The binder covers a mostly helical surface of a nucleoside 2-deoxyribosyltransferase from Bacillota, where two helices and the loops that follow them present small and nonpolar side chains among polar and charged ones. All structures and binding changes here are a computer model's predictions, not measurements.

Target sequence: MKFYIASGLQNHEQVRSLAKLLKNSGWTHTYDWTSLLYDRTSHVSEKTTDIETLRHIGEQEYNGVKQADVVIILTPQGRGTHTEFGMAIALGKIIYLCHEDDTYFKCDDNTSAFYWLPEVKHLIGNTDYIAAQLLKACFHPHLKA

Starting sequence of the 85-residue binder: SARKMAEDALEFLEKKEEEKYPEYVKKYEPQGEVESVLAVMKGLFELYKNGEMSFEEFKEFMKYLAKLNAEALKAFIEYIRKLLQ

Modelled complex:
Amino acid sequence: MKFYIASGLQNHEQVRSLAKLLKNSGWTHTYDWTSLLYDRTSHVSEKTTDIETLRHIGEQEYNGVKQADVVIILTPQGRGTHTEFGMAIALGKIIYLCHEDDTYFKCDDNTSAFYWLPEVKHLIGNTDYIAAQLLKACFHPHLKA
Amino acid sequence: SARKMAEDALEFLEKKEEEKYPEYVKKYEPQGEVESVLAVMKGLFELYKNGEMSFEEFKEFMKYLAKLNAEALKAFIEYIRKLLQ
């Protein structure tokens, strides 16, 4: 199973944790955008952020979504996350919208009409629960025996 | 009951551990991955306990994960033993 995780930069630790659980369960991470945050001093010391660099990053993230079987929206915050969510919908991906509690799954100002499309599945729980549910829903272990 | 479900899981997994051939599994003992596979095993067990996964599904996933990491299976068996005291 190939996966991509869309989330805000501030959630990079949970993204890494979920990715580790899925990779160690035999899944393939299409693009790990948190790799740009691996070493803050090393990455931050690059003062040459320009349009060409941004274009390259955008291409990598877009290709990561395109190659995925499953797109996981891990806390739907930020413009980039919602852009990737829209890509996933339009590309017909398996989509899981995930958060630790019901904050985004109530009819109030925190939700979006798009979160309620039939093809958008919801998971509420911690990282371990989310990983287990993804395996249950998207993976057929007897075919891999 | 949750206790019965833990007992059924333990009985199956102890039997499965005895059937393993360690040479293949030891080839795939990467650093730090035992804790990750163990966390997934615990998550699947929670799904089983709360009725979101059948015992047959749980067994299939546990067999798969045990092939990936026999040390995680051993750790999970100890975890269940602790729950049962």
């Amino acid at each position: 199973m190939k996966f991509y995780i869309a989330s805000g930069l501030q959630n990079h630790e949970q993204v890494r944790s979920l990715a580790k659980l899925l990779k160690n369960s035999g899944w393939t991470h299409t693009y790990d955008w948190t790799s740009l945050l691996y070493d803050r001093t090393s990455h931050v010391s690059e003062k040459t952020t320009d349009i060409e660099t941004l274009r390259h990053i955008g291409e990598q993230e877009y290709n990561g979504v395109k190659q995925a079987d499953v797109v996981i929206i891990l806390t739907p915050q930020g413009r980039g996350t919602h852009t990737e969510f829209g890509m996933a919908i339009a590309l017909g991906k398996i989509i899981y919208l995930c958060h630790e509690d019901d904050t985004y799954f109530k009819c109030d100002d925190n939700t979006s009409a798009f979160y309620w499309l039939p093809e958008v599945k919801h998971l509420i729980g911690n990282t371990d629960y989310i990983a287990a549910q993804l395996l249950k829903a998207c993976f057929h272990p007897h075919l891999k025996a | 009951s949750a206790r019965k479900m833990a007992e059924d899981a333990l009985e199956f997994l102890e039997k499965k551990e005895e059937e393993k051939y360690p040479e293949y599994v030891k080839k795939y003992e990467p650093q730090g991955e035992v804790e990750s596979v163990l966390a997934v095993m615990k998550g699947l067990f929670e799904l089983y306990k709360n009725g979101e996964m059948s015992f047959e599904e749980f067994k299939e996933f546990m067999k798969y994960l045990a092939k990936l990491n026999a040390e995680a299976l051993k750790a999970f068996i100890e975890y269940i033993r602790k729950l049962l005291q």

One target helix carries Lys20, Leu21, Asn24 and Ser25, and the other runs from Asp128 to Lys136, with Phe139 just beyond. The binder lays its second and third helices across both, and its loop residues Glu33, Glu52 and Met53 add contacts at the edges. Each mutant is built on and compared with the parent sequence, meaning the best design so far. Mutations always refer to the binder.

E60V is predicted to make no difference to binding. Glu60, in the binder's third helix, only grazes target Pro141 and His142, and valine finds no lasting partner. The pose shifts, and binder Phe61 and Tyr64 lose their packing on Pro141, apparently at little cost. The parent sequence stays.

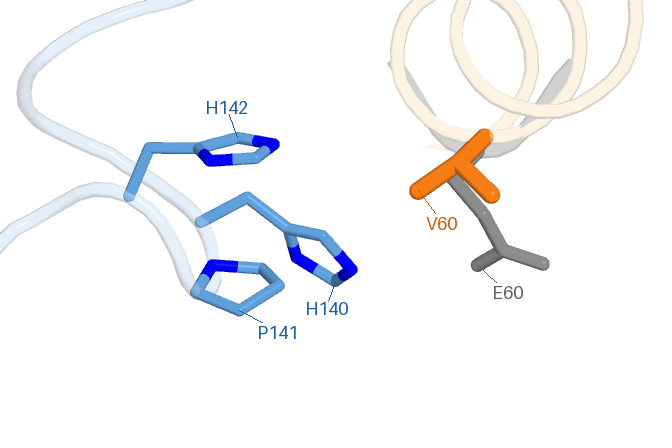
E60V near target His140, Pro141 and His142, with the old side chain in gray, the new one in orange and target residues in blue. Here and below, any dashes link polar atoms that lie close in one sampled model; the text counts only contacts that most of the models share.

Provided E33K is present, the binder's hold on the target is predicted to loosen. Glu33 sits in the loop before the second helix and packs against target Asn24. The lysine mutant has no reliable pose, but placing a positive charge near target Lys20 is a plausible cause. Glu33 is retained.

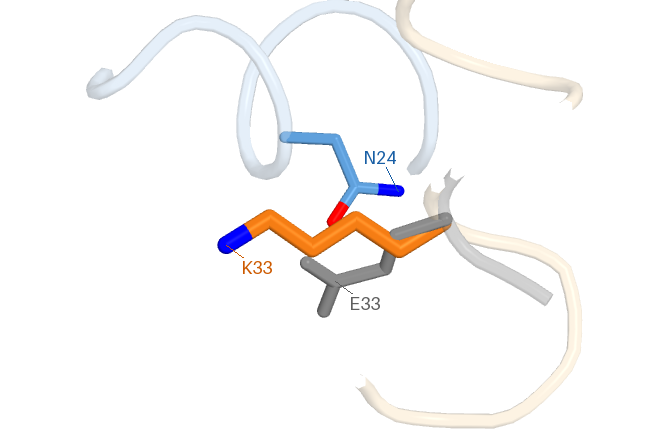
E33K beside target Asn24.

The predicted affinity class for L65K is severely compromised. Leu65, in the third helix, rests on target Ser25, and with lysine the model cannot place the binder confidently. A charge here may be hard to keep solvated between the two proteins, or may disturb the binder's own packing. The mutation is dropped.

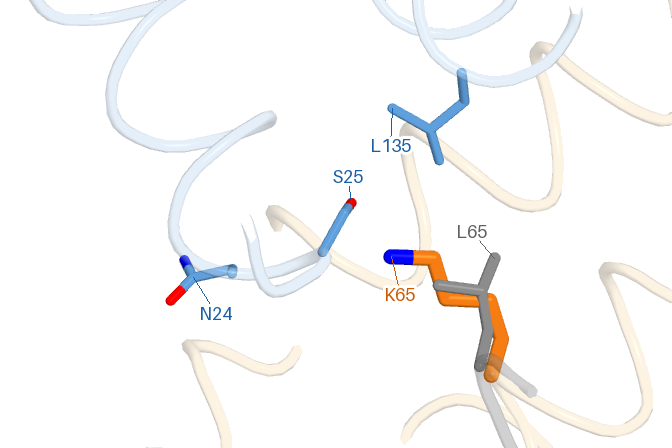
L65K laid onto the parent's pose, with target Asn24, Ser25 and Leu135.

Variant V40L is predicted to be strongly affinity-enhancing. Val40, in the second helix, packs on target Leu21. Leucine keeps that contact and also reaches Ser25, while binder Val37 loses its packing on Asn24. The extra carbon likely fills space that valine leaves open, and leucine also suits a helix better than a beta-branched residue does. V40L enters the parent sequence.

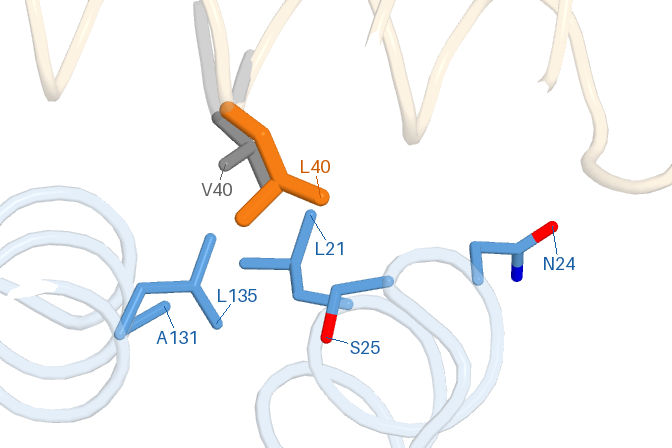
V40L among target Leu21, Asn24, Ser25, Ala131 and Leu135.

G43A is predicted to improve binding. Gly43, one turn further along the second helix, only brushes target Asp128 and Ala132, whereas alanine packs on Asp128. Binder Leu47 gives up its contact with Lys136. The methyl group seems to close a small gap, and replacing glycine may also steady the helix. G43A is carried forward alongside V40L.

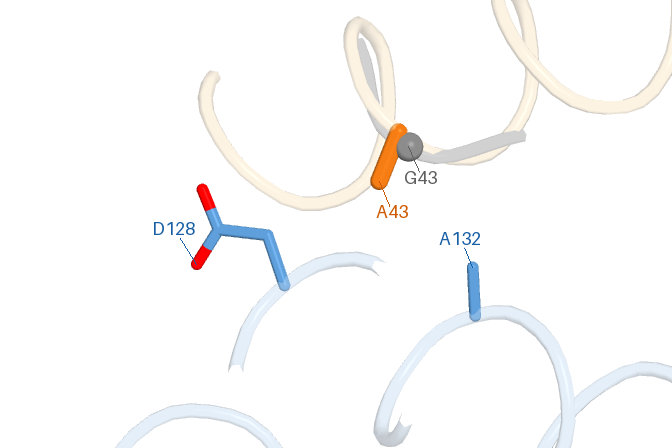
G43A facing target Asp128 and Ala132.

With V37I present, the binder's grip on the target is expected to hold. In the current parent, Val37 of the second helix makes only glancing contact with target Asn24, and isoleucine does the same. The added carbon appears to find nothing to fill, so valine stays.

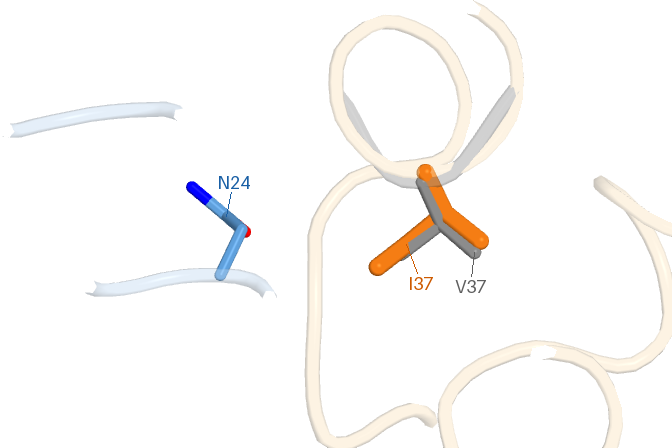
V37I next to target Asn24.

For L47W/F61Y, the computed affinity class is severely compromised. Leu47, in the second helix, packs on target Tyr129, Ala132 and Gln133, while Phe61, in the third, packs on Leu135, Lys136 and Pro141. The mutant yields no dependable pose. Tryptophan may be too bulky, or the tyrosine hydroxyl may lack a partner, but the two effects cannot be separated. Neither mutation is kept.

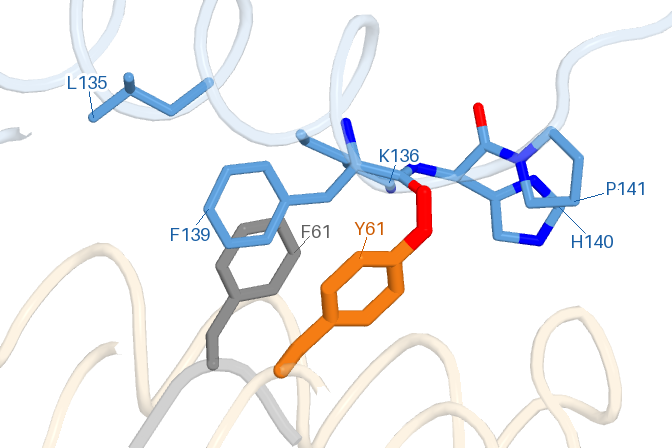
F61Y with target Leu135, Lys136, Phe139, His140 and Pro141.

Variant L44E/E60L is modelled as strongly affinity-lowering. Leu44 in the second helix covers target Ala132, and Glu60 lies at the rim by Pro141 and His142. No trustworthy complex emerges. Since position 60 tolerated valine, suspicion falls on a carboxylate pressed against the nonpolar Ala132, although L44E is not tested alone. The parent sequence is unchanged.

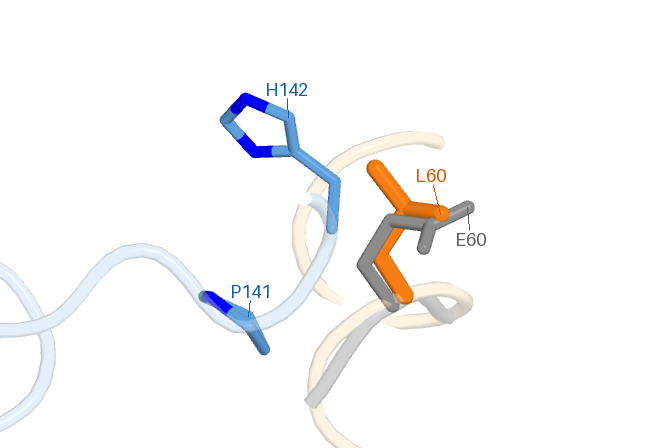
E60L laid onto the parent's pose, near target Pro141 and His142.

K67M is expected to leave binding as it is. Lys67, in the third helix, just reaches Ala145 at the target's C-terminus, and methionine makes no persistent contact. The position seems too peripheral for the loss of charge to matter, and lysine remains.

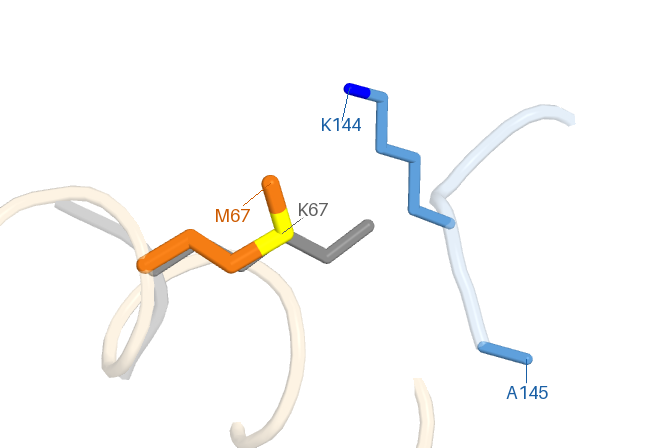
K67M near target Lys144 and Ala145.

Provided E57K is present, the hold on the target is predicted to loosen sharply. Glu57, early in the third helix, lightly touches target Lys136, while lysine instead skims His140. Such faint contacts do not account for so large a change. Charge may, since the mutation turns a likely attraction to Lys136 into repulsion. Glu57 stays.

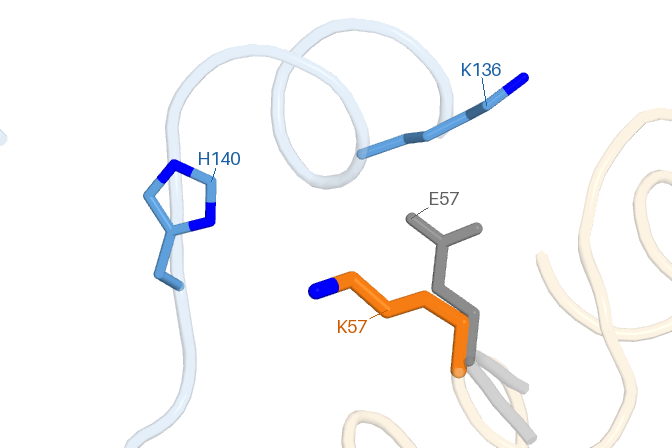
E57K with target Lys136 and His140.

The predicted affinity class for K16F/A66L is improved. Position 16 lies in the first helix and position 66 in the third, and neither has a stable contact with the target before or after, so the contacts offer no explanation. Larger nonpolar side chains might firm up the binder's own fold, but neither mutation can be credited alone. Both join the parent sequence.

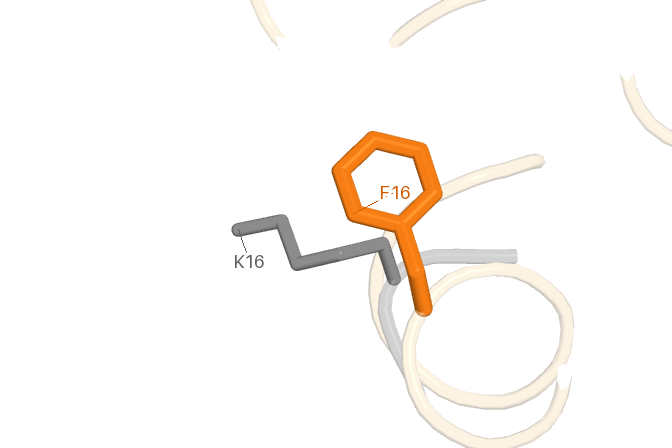
K16F, with no target residue close enough to be drawn.

Variant E52N is computed to be affinity-preserving. Glu52, in the loop between the second and third helices, hydrogen-bonds to target Tyr129 and Gln133 and makes a backbone hydrogen bond with Lys136. The shorter asparagine only grazes Tyr129 and Lys136. Its neighbors appear to compensate: binder Glu46 packs on Tyr129, Asn50 hydrogen-bonds to it, and Glu57 forms a salt bridge with Lys136. With no net gain, Glu52 is retained.

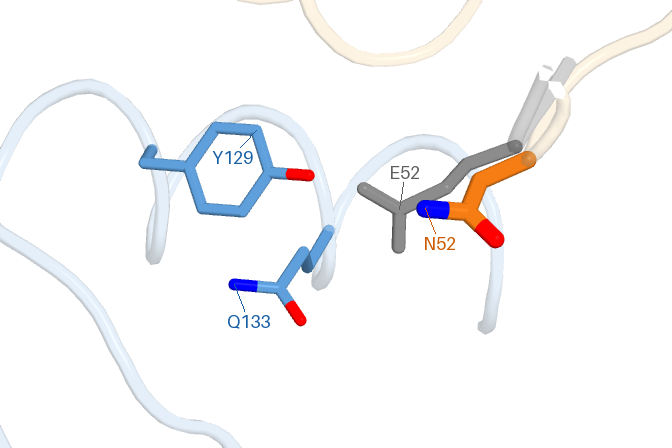
E52N beside target Tyr129 and Gln133.

G32E/L44F is predicted to impair binding. Loop residue Gly32 has only a faint contact with target Asn24, whereas glutamate packs on Lys20 and forms a salt bridge with it. Phe44 keeps leucine's contact with Ala132 and adds Leu135. However, binder Glu33 loses both its own salt bridge to Lys20 and its backbone hydrogen bond to Asn24. The new bridge thus replaces an existing one, and either losing the flexible glycine or adding the bulky ring could be unsettling the fit. Both mutations are dropped.

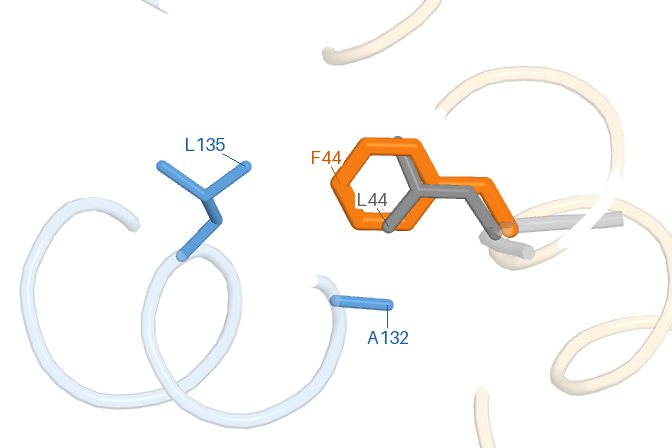
L44F against target Ala132 and Leu135.

With F61D present, the binder's grip is expected to loosen greatly. Phe61 in this parent packs on target Leu135, Lys136 and Phe139. Aspartate exchanges that packing for a hydrogen bond to His140, and binder Glu52 gains packing on Tyr129. These additions probably cannot pay for stripping water from a carboxylate beside a largely nonpolar patch. The parent sequence stands.

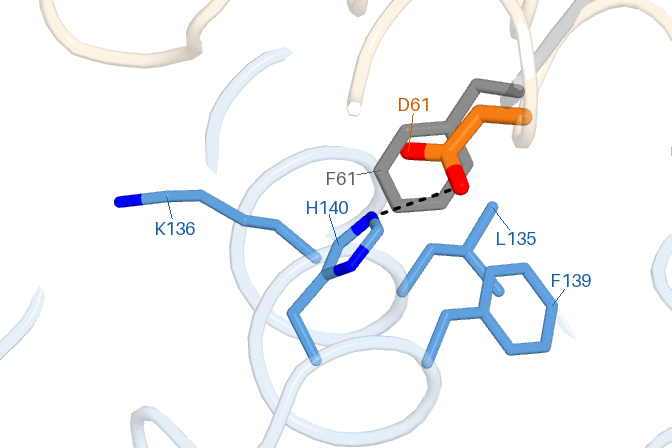
F61D among target Leu135, Lys136, Phe139 and His140.

For A43K/Y64L, the modelled affinity class is severely compromised. Ala43 sits against target Asp128, and Tyr64, in the third helix, hydrogen-bonds to the backbone of Ser25 while packing on Phe139. The model finds no convincing pose for the mutant. Lysine may be too long for its slot despite the nearby acid, and leucine lacks both the hydroxyl and the ring of tyrosine. Either could be responsible, and neither is adopted.

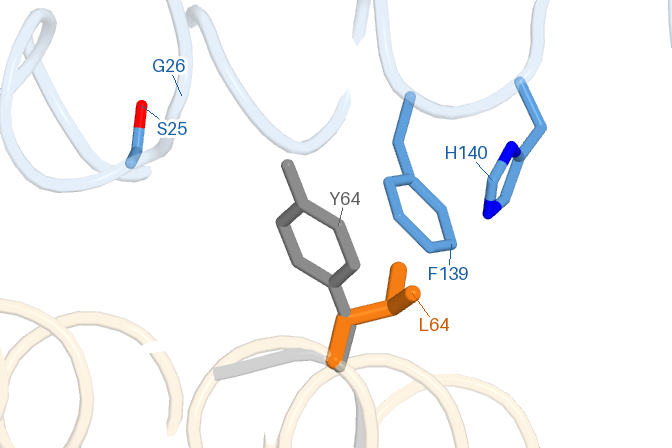
Y64L laid onto the parent's pose, with target Ser25, Gly26, Phe139 and His140.

Variant F61A is predicted to be affinity-preserving. Alanine gives up the ring's packing on target Leu135 and Lys136 and keeps only a slight touch on Phe139. The ring therefore seems dispensable despite its contacts, which suggests that F61D suffers from the added charge more than from the lost packing. Phe61 stays in the parent sequence.

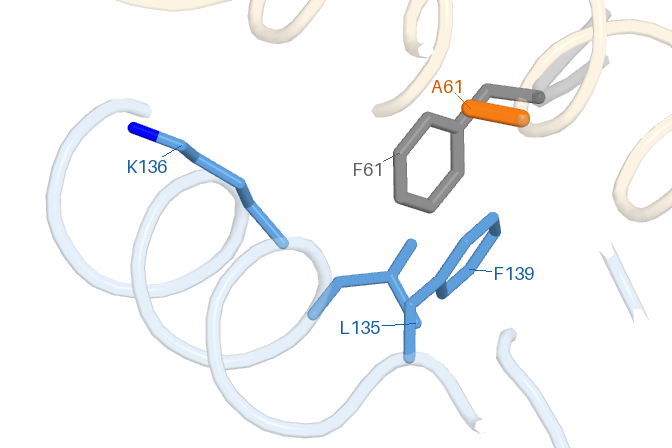
F61A facing target Leu135, Lys136 and Phe139.

The best design overall carries K16F/V40L/G43A/A66L. It has a confidently modelled interface and is predicted to bind far better than the starting design.

Final sequence: SARKMAEDALEFLEKFEEEKYPEYVKKYEPQGEVESVLALMKALFELYKNGEMSFEEFKEFMKYLLKLNAEALKAFIEYIRKLLQ

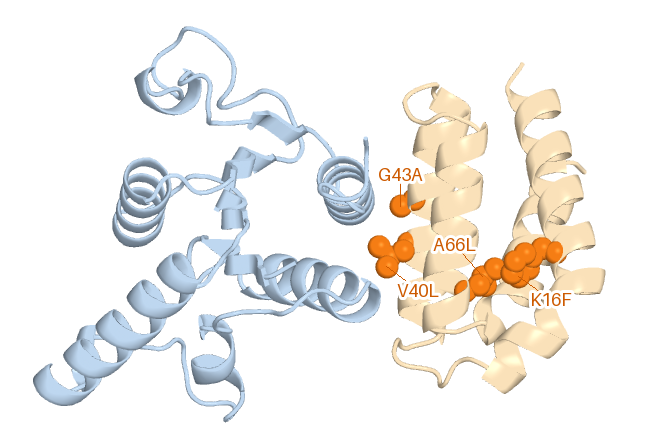
The final complex, with the target in pale blue, the binder in pale orange and the side chains that differ from the start as orange spheres.

Against this target, the predictions favor a second helix with closely fitted nonpolar side chains. The clearest computed gains come from leucine at binder position 40, against target Leu21 and Ser25, and alanine at 43, against Asp128. Leu44 and Leu47 cover the surface around Ala132, and Tyr64 spans Ser25 and Phe139. Every mutant replacing one of these three fares worse, though always with a second mutation present. Away from the target, the predictions favor Phe16 and Leu66 as a pair.

At the edges, they favor acidic residues near the target's lysines, with Glu33 by Lys20 and Glu57 by Lys136. Positions 37, 52, 60 and 67 each tolerate a substitution without benefit, and 61 accepts either phenylalanine or alanine. The changes to avoid are lysine at 33 or 57 and charge within the packed face, as with aspartate at 61, lysine at 65 and, less certainly, glutamate at 44.